# Side-chain recognition between a nanobody and a response regulator domain

Target, a response regulatory domain-containing protein from Thermaceae: MPRILVIDDDPGVVNFLRRGLSLEGFEVWTATEGLAGLEVFEQVEPHLVILDRRLVGMGGLEVLERLRAAHPQVPVVLLSGSDPKPGEQVNPDVTYLVKPVNFDILISTIRSLLQGRGSNAT

Starting nanobody: QVQLVESGGGLVQAGGSLRLSCAASRSEFPFYFMGWYRQAPGKQRELVADIFRSGAPEYADSVKGRFTIARDNAKNTAYLQMNSLKPEDTAVYYCNAFSFAGGRPSLWGQGTQVTVSS

In silico complex, binder last:
């Protein structure tokens, strides 16, 4: 069962994603702060991370940087309120989704990323 | 812009009942997920109950058997029936709704005060 870590400081978002992704066949772990999220990552070893760009304290981009330094192969879906700015570095192993994100699109994105890491597309 | 409007709060004696309502300020596609949270002074906002559009509810352990969440998809409204109220239930109750339409994945209401006197 694929393990998903959700890092977002909005308790409504993490609760929705926990419940919604669990019904879709994922095991879901949540954190509402960047540092706590990194700790959960080391304990759980998730197959994919859903990460809000804006977090209280350690921001989402700093979390992403630390994840990439230690675990460069784990897919990350970065949720943002806007498109990446011109000149902003786009990491090819990071999928950027602009809020609001349709839940069906999020699910298909997650499944594509998990399958793309382990199999050829057909 | 869509706003969530909570209603039904107030002052009630312990053992009493209240019914909270949460509705969108204008017509919207029925929210995929709605929930009630509460925040007492000096405490973090905590989940009370949530419900999918399909009607599958979840409850915090502290309210199980006393509170019931329901929704009316035609009116895009969530309700929280609160029975056997305790002073510990005193808090501001917030409605939350999750929709991928209308500009934000998560909407919060401004809250309604529930005060349970002993």
């Amino acid at each position: 069962m694929p393990r998903i870590l959700v890092i977002d400081d909005d308790p409504g978002v993490v609760n929705f994603l926990r419940r919604g992704l669990s019904l879709e066949g994922f095991e879901v772990w949540t954190a509402t702060e960047g540092l706590a999220g990194l700790e959960v990552f080391e304990q759980v070893e998730p197959h994919l991370v859903i990460l809000d760009r804006r977090l209280v304290g350690m921001g989402g981009l700093e979390v992403l940087e630390r994840l990439r330094a230690a675990h460069p192969q784990v897919p990350v879906v970065l949720l943002s309120g806007s498109d990446p700015k011109p000149g902003e570095q786009v990491n090819p192993d990071v999928t950027y989704l602009v809020k609001p994100v349709n839940f069906d699109i999020l699910i298909s994105t997650i499944r594509s990323l998990l399958q793309g890491r382990g199999s050829n597309a057909t | 812009q869509v706003q969530l409007v909570e209603s039904g709060g107030g002052l009630v004696q312990a053992g009493g009942s209240l019914r909270l309502s949460c509705a969108a300020s204008r017509s919207e596609f029925p929210f995929y997920f709605m929930g009630w949270y509460r925040q007492a002074p000096g405490k973090q906002r905590e989940l009370v109950a949530d419900i999918f559009r399909s009607g599958a509810p979840e409850y915090a352990d502290s309210v199980k058997g006393r509170f019931t969440i329901a929704r009316d998809n035609a009116k895009n409204t969530a309700y929280l029936q609160m029975n056997s109220l305790k002073p510990e239930d005193t808090a501001v109750y917030y409605c939350n709704a999750f929709s991928f339409a209308g500009g934000r994945p998560s909407l919060w209401g401004q809250g309604t005060q529930v005060t349970v006197s002993s």

The site centres on a target helix that carries Gly12, Asn15, Phe16, Arg18, Arg19 and Leu23. Beside it lie Asp10 and a loop from Lys99 to Asn102, which leads into another helix at Phe103. The nanobody meets this surface with all three CDR loops and part of its framework. Both chains are numbered sequentially, rather than by an antibody scheme.

Every structure and binding outcome here is computed with a model, and none is measured. Each round edits the nanobody and compares the variant with the current lead, initially the starting design.

Round 1. Phe100→Val + Gly103→Phe alters CDR3. Phe100 lies against the target's Phe16, Val101, Asn102 and Phe103, while Gly103 only grazes target Pro100. The pair is predicted to strengthen the interaction and becomes the current lead. Val100 has no stable partner, but the new Phe103 settles among target Val13, Phe16, Leu17, Leu79, Val101 and Leu106, and forms a backbone hydrogen bond with Val101. Filling this hydrophobic pocket probably outweighs the lost contacts, although neither edit is tested alone.

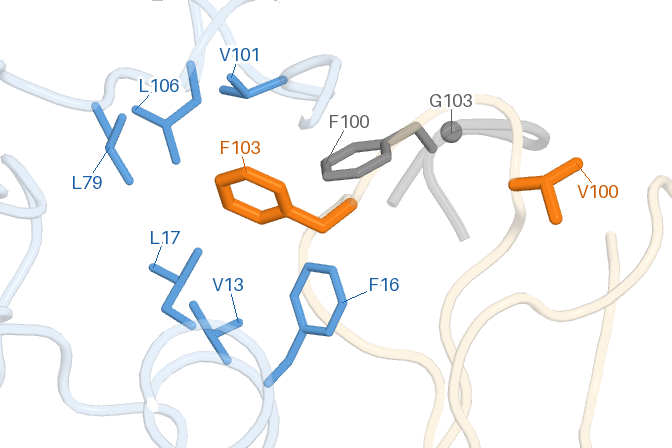
Gly103→Phe and Phe100→Val near target Val13, Phe16, Leu17 and Val101, with the old binder laid onto the new pose, old side chains gray, new ones orange and target residues blue. Only one of the repeated predictions is pictured each time, with dashes for its possible hydrogen bonds; only those that persist from model to model count as bonds in the text.

Round 2. Phe52→Leu + Pro105→Ala replaces a CDR2 ring resting on target Arg19 and Leu23 and a CDR3 proline touching target Lys99. The predicted call is worse, and the current lead stands. Leu52 keeps both partners, whereas Ala105 leaves Lys99 and merely brushes target Asp10 and Val13. Leucine may cover the helix less fully, or the loop may miss proline's rigidity.

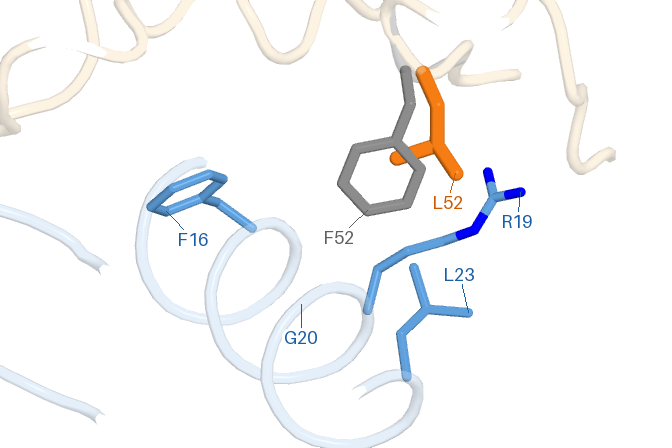
Phe52→Leu beside target Phe16, Arg19, Gly20 and Leu23.

Round 3. Glu58→Arg + Asn96→Gln changes a CDR2 glutamate that forms a salt bridge with target Arg18 and leans on Arg19, along with a CDR3 asparagine at the fringe of target Gly12. The variant is predicted to bind far less strongly than the current lead. No reliable pose emerges, so its contacts are unknown. A positive charge facing two arginines is a plausible cause, though Gln96 may contribute.

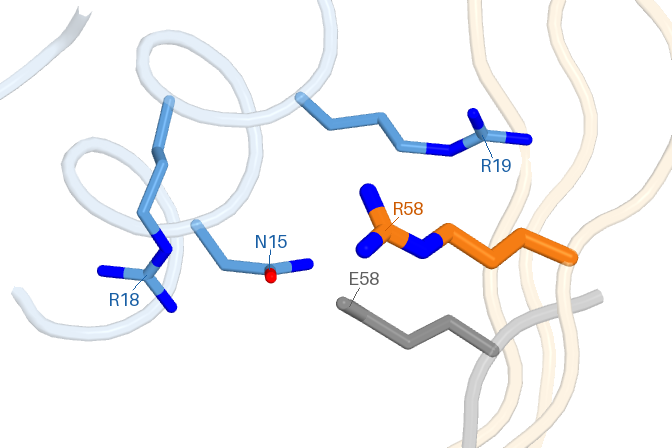
Glu58→Arg with target Asn15, Arg18 and Arg19.

Round 4. Asn96→Tyr + Arg104→Lys removes the same marginal contact with Gly12 and a CDR3 arginine lying against target Pro100. Predicted affinity turns out much lower, and the model cannot place the variant with confidence. Lysine preserves the charge at 104, so suspicion falls on the bulky tyrosine, which may lack room beside the helix.

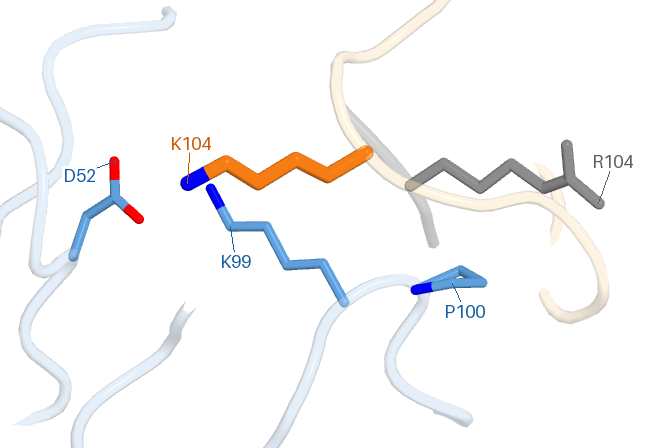
Arg104→Lys, laid onto the earlier pose, near target Asp52, Lys99 and Pro100.

Round 5. Phe52→Asp + Asn96→Tyr exchanges the ring over target Arg19 and Leu23 for an acid and again enlarges the residue near Gly12. Together they are expected to weaken the interaction greatly, leaving no dependable pose. Aspartate might seem a match for Arg19, but it gives up the nonpolar surface that suits Leu23. Tyr96 is shared with round 4 and could also account for the loss.

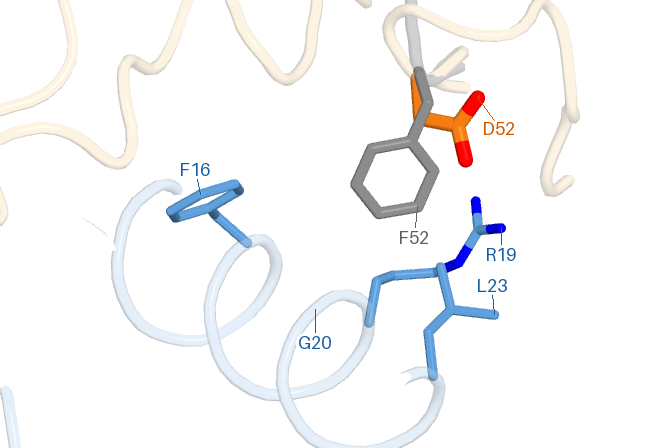
Phe52→Asp, laid onto the earlier pose, with target Phe16, Arg19, Gly20 and Leu23.

Round 6. Asp50→Val + Ala101→Val involves two polar contacts. Asp50, in CDR2, hydrogen-bonds to target Asn15 and forms a salt bridge with Arg19, while the backbone of Ala101 bonds to target Asn102. The computed verdict is far worse, with the binding geometry unresolved. Valine can in principle retain a backbone bond but cannot replace a carboxylate, making position 50 the likelier source of trouble.

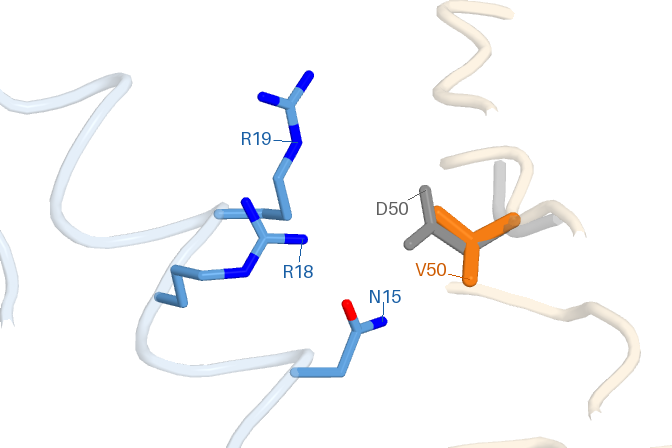
Asp50→Val facing target Asn15, Arg18 and Arg19.

Round 7. Phe33→Thr + Ser106→Tyr shrinks a CDR1 residue that contacts target Phe16 and Arg19 and enlarges a CDR3 serine hydrogen-bonded to target Asp10. Modelled binding falls far below that of the current lead, and no trustworthy complex results. Threonine probably covers too little of the helix, tyrosine may overshoot Asp10, and the two effects cannot be separated.

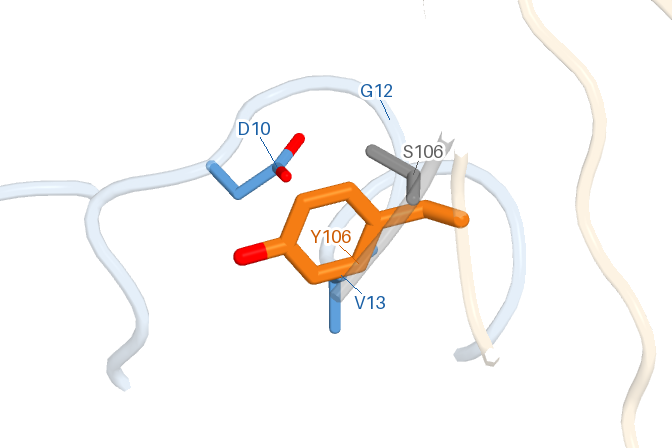
Ser106→Tyr, laid onto the earlier pose, near target Asp10, Gly12 and Val13.

Round 8. Phe52→Leu + Phe98→Leu removes two rings, one over target Arg19 and Leu23 and the other, in CDR3, over target Gly12, Val13 and Phe16. Affinity is predicted to drop sharply. Leu52 now reaches only Arg19, Leu98 loses Gly12, and framework Trp108 loses both its contact with Gly12 and its hydrogen bond to Asp10. The decline exceeds that of round 2, which also carries Leu52, suggesting that a flat ring at 98 fits the exposed helix backbone better than a branched chain.

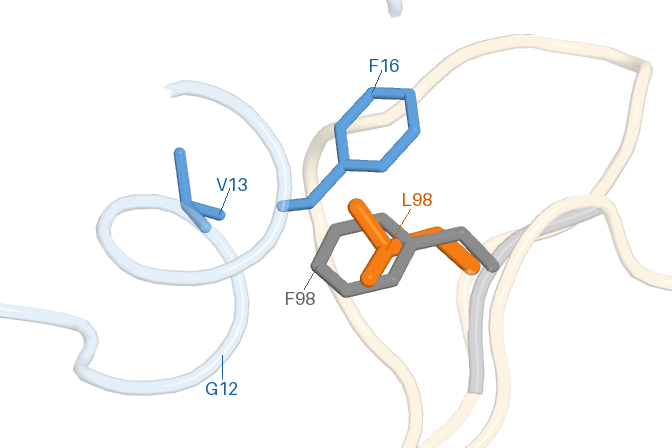
Phe98→Leu against target Gly12, Val13 and Phe16.

Round 9. Tyr32→Phe + Val100→Arg takes the hydroxyl from a CDR1 ring touching target Phe16 and puts a charge where valine has no lasting contact. The model predicts a stronger interaction, and both edits pass into the current lead. Phe32 touches the target's Phe16 and Phe103. Arg100 forms salt bridges with target Glu24 and Asp104, lies along target Phe103 and bonds to it backbone to backbone. The binder's Phe52 also gains contact with Gly20. Charge pairing and a closer aromatic fit may both help.

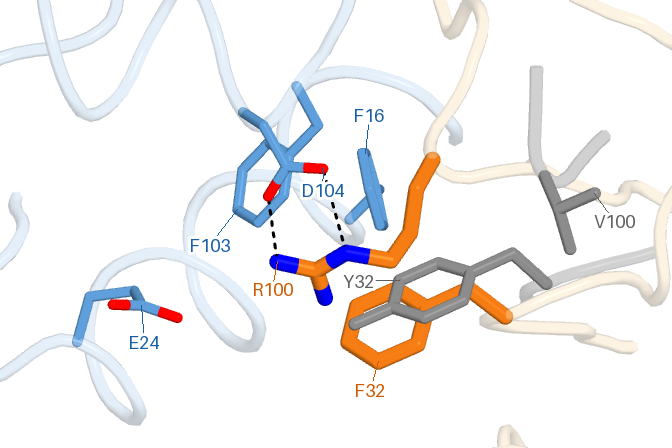
Val100→Arg and Tyr32→Phe with target Phe16, Glu24, Phe103 and Asp104.

Round 10. Asp50→Arg + Phe98→Val reverses the charge that engages target Asn15 and Arg19 and shortens the side chain covering Gly12, Val13 and Phe16. The prediction is far worse, with no credible docking arrangement. Arg50 would presumably repel Arg19, and valine offers little of the flat surface that a ring provides.

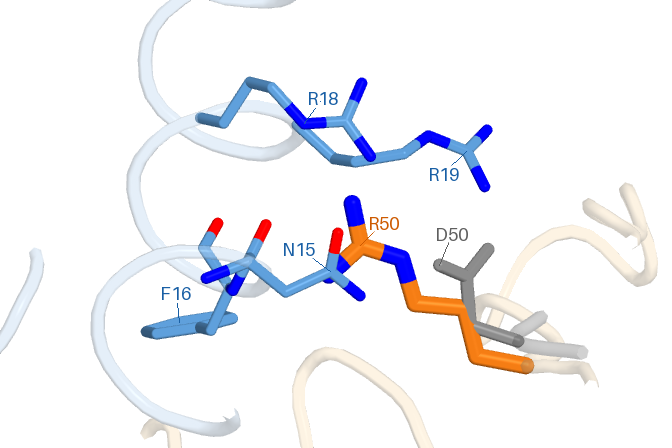
Asp50→Arg, laid onto the earlier pose, near target Asn15, Phe16, Arg18 and Arg19.

Round 11. Phe98→Pro + Arg100→Asn replaces that same ring and the arginine paired with target Glu24 and Asp104. This variant is expected to bind less strongly than the current lead. Pro98 retains only Phe16, Asn100 finds no persistent partner, and Phe52 slips away from target Gly20. Reduced helix coverage and lost salt bridges are both reasonable explanations.

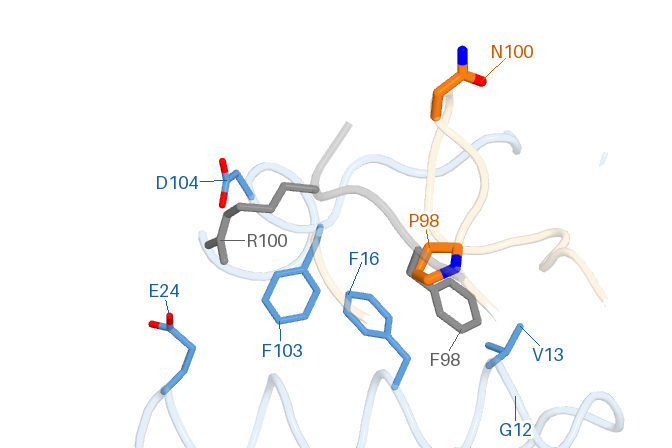
Phe98→Pro and Arg100→Asn with target Gly12, Val13, Phe16, Glu24, Phe103 and Asp104.

Round 12. Asp50→Gln + Arg100→Asn neutralizes the binder's partners for target Arg19 on one side and for Glu24 and Asp104 on the other. Computed affinity comes out much lower, and the pose is uncertain. Asn100 is compatible with a defined complex in round 11, which casts suspicion on Gln50: it can form hydrogen bonds, but no salt bridge.

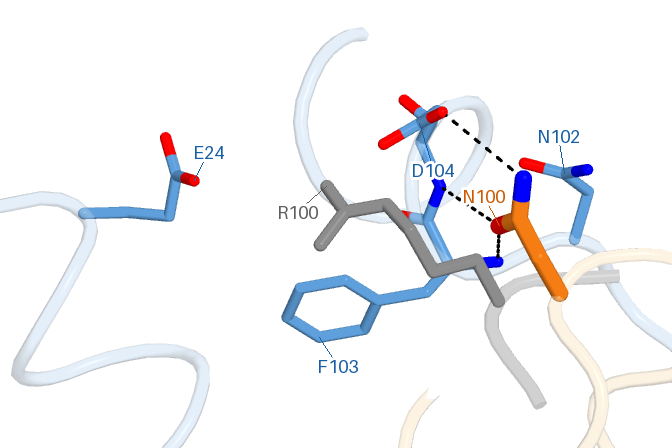
Arg100→Asn near target Glu24, Asn102, Phe103 and Asp104.

Round 13. Phe32→Val + Pro105→Asp alters the ring against the target's Phe16 and Phe103 and a proline that now only skims target Lys99. The edits are predicted to weaken the interaction. Val32 makes no consistent contact, and Trp108 loses its hydrogen bond to Asp10. Asp105 gains a salt bridge with Lys99 but also sits close to the target's Asp10 and Asp52, whose repulsion may cancel the benefit.

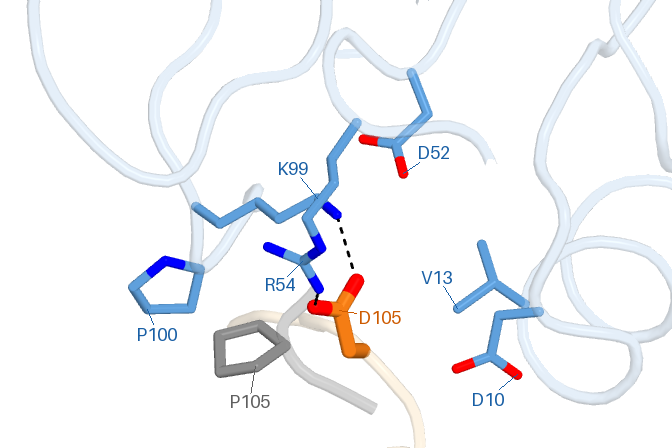
Pro105→Asp among target Asp10, Asp52, Arg54 and Lys99.

Round 14. Phe52→Arg + Ser106→Arg replaces the ring spanning target Arg19, Gly20 and Leu23 and the serine bonded to Asp10. The modelled call is far worse, and no convincing pose is found. Arg52 would bring like charge toward Arg19. Arg106 could in principle pair with Asp10 but, like tyrosine, may be too large for the position.

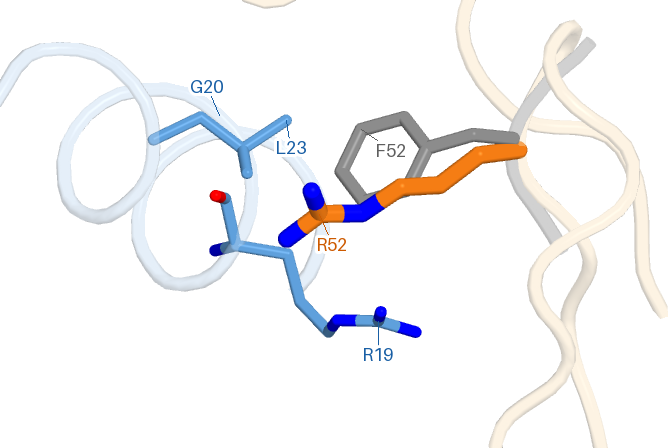
Phe52→Arg, laid onto the earlier pose, beside target Arg19, Gly20 and Leu23.

Round 15. Asp50→Tyr + Phe52→Asn changes two neighbours of target Arg19, the acid that also bonds to Asn15 and the ring that extends to Gly20 and Leu23. Predicted binding is far weaker than for the current lead, and the placement of the nanobody is unreliable. The likely cost is losing charge pairing and nonpolar cover around the same arginine.

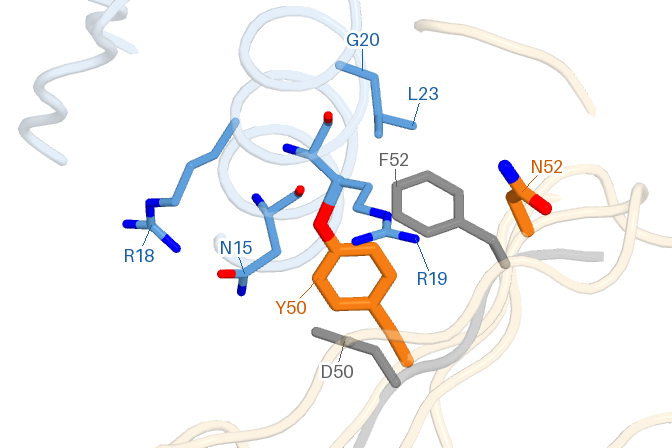
Asp50→Tyr and Phe52→Asn with target Asn15, Arg18, Arg19, Gly20 and Leu23.

Round 16. Phe98→His + Arg104→Thr exchanges the ring over target Gly12, Val13 and Phe16 and an arginine now resting against target Lys99. Predicted affinity turns out higher, and the variant becomes the current lead. His98 keeps all three partners and adds a hydrogen bond to the Gly12 backbone. Thr104 touches target Val13, Lys99 and Val101 and forms a backbone bond with Val101. The binder's Ala101 pairs its backbone with target Asn102, though the binder's Phe103 loses Leu79. A polar ring and closer backbone pairing probably help, in unknown proportions.

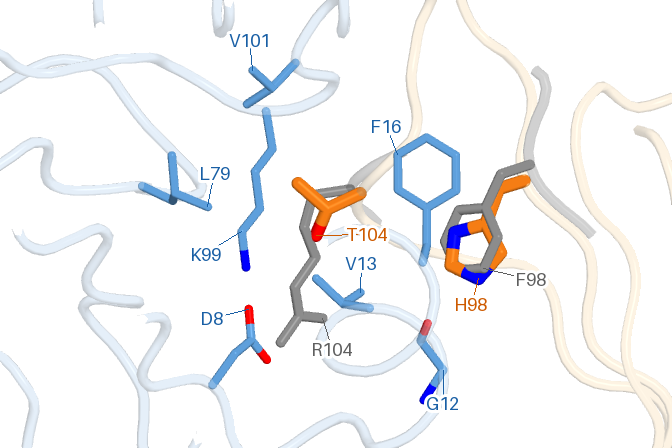
Arg104→Thr and Phe98→His with target Gly12, Val13, Phe16, Lys99 and Val101.

The round 16 design is the best overall. It carries Tyr32→Phe + Phe98→His + Phe100→Arg + Gly103→Phe + Arg104→Thr, has a confidently modelled interface, and is predicted to bind far better than the starting nanobody.

Final nanobody: QVQLVESGGGLVQAGGSLRLSCAASRSEFPFFFMGWYRQAPGKQRELVADIFRSGAPEYADSVKGRFTIARDNAKNTAYLQMNSLKPEDTAVYYCNAHSRAGFTPSLWGQGTQVTVSS

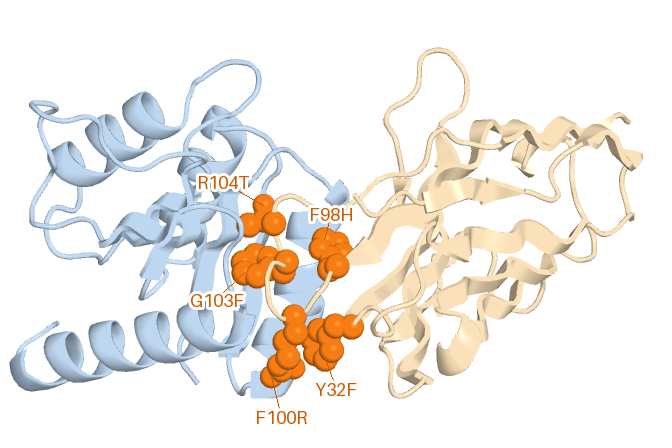
The whole final complex, with the target pale blue, the binder pale orange and side chains that differ from the start as orange spheres.

The predictions favor a CDR3 that pairs its backbone with the target's Val101 to Phe103 and places a large hydrophobic side chain, the binder's Phe103, in the pocket lined by Val13, Phe16, Leu17 and Leu106. Around this anchor they favor arginine at 100 for target Asp104, a compact threonine at 104, and a flat ring at 98, with histidine able to bond to the Gly12 backbone.

Along the target helix, the preferred binder has aromatic rings at 32, 33 and 52 over Phe16, Arg19 and Leu23, and acids at 50 and 58 facing Arg19 and Arg18. Ser106 and Trp108 hydrogen-bond to target Asp10, while framework Tyr37 and Leu47 meet Asn15. Because every edit comes paired with another, these individual preferences remain inferences. The predictions argue against removing the acids, bringing positive charge toward the target's arginines, trading the rings for smaller or non-aromatic side chains, enlarging positions 96 or 106, and placing an acid at 105 beside the target's aspartates.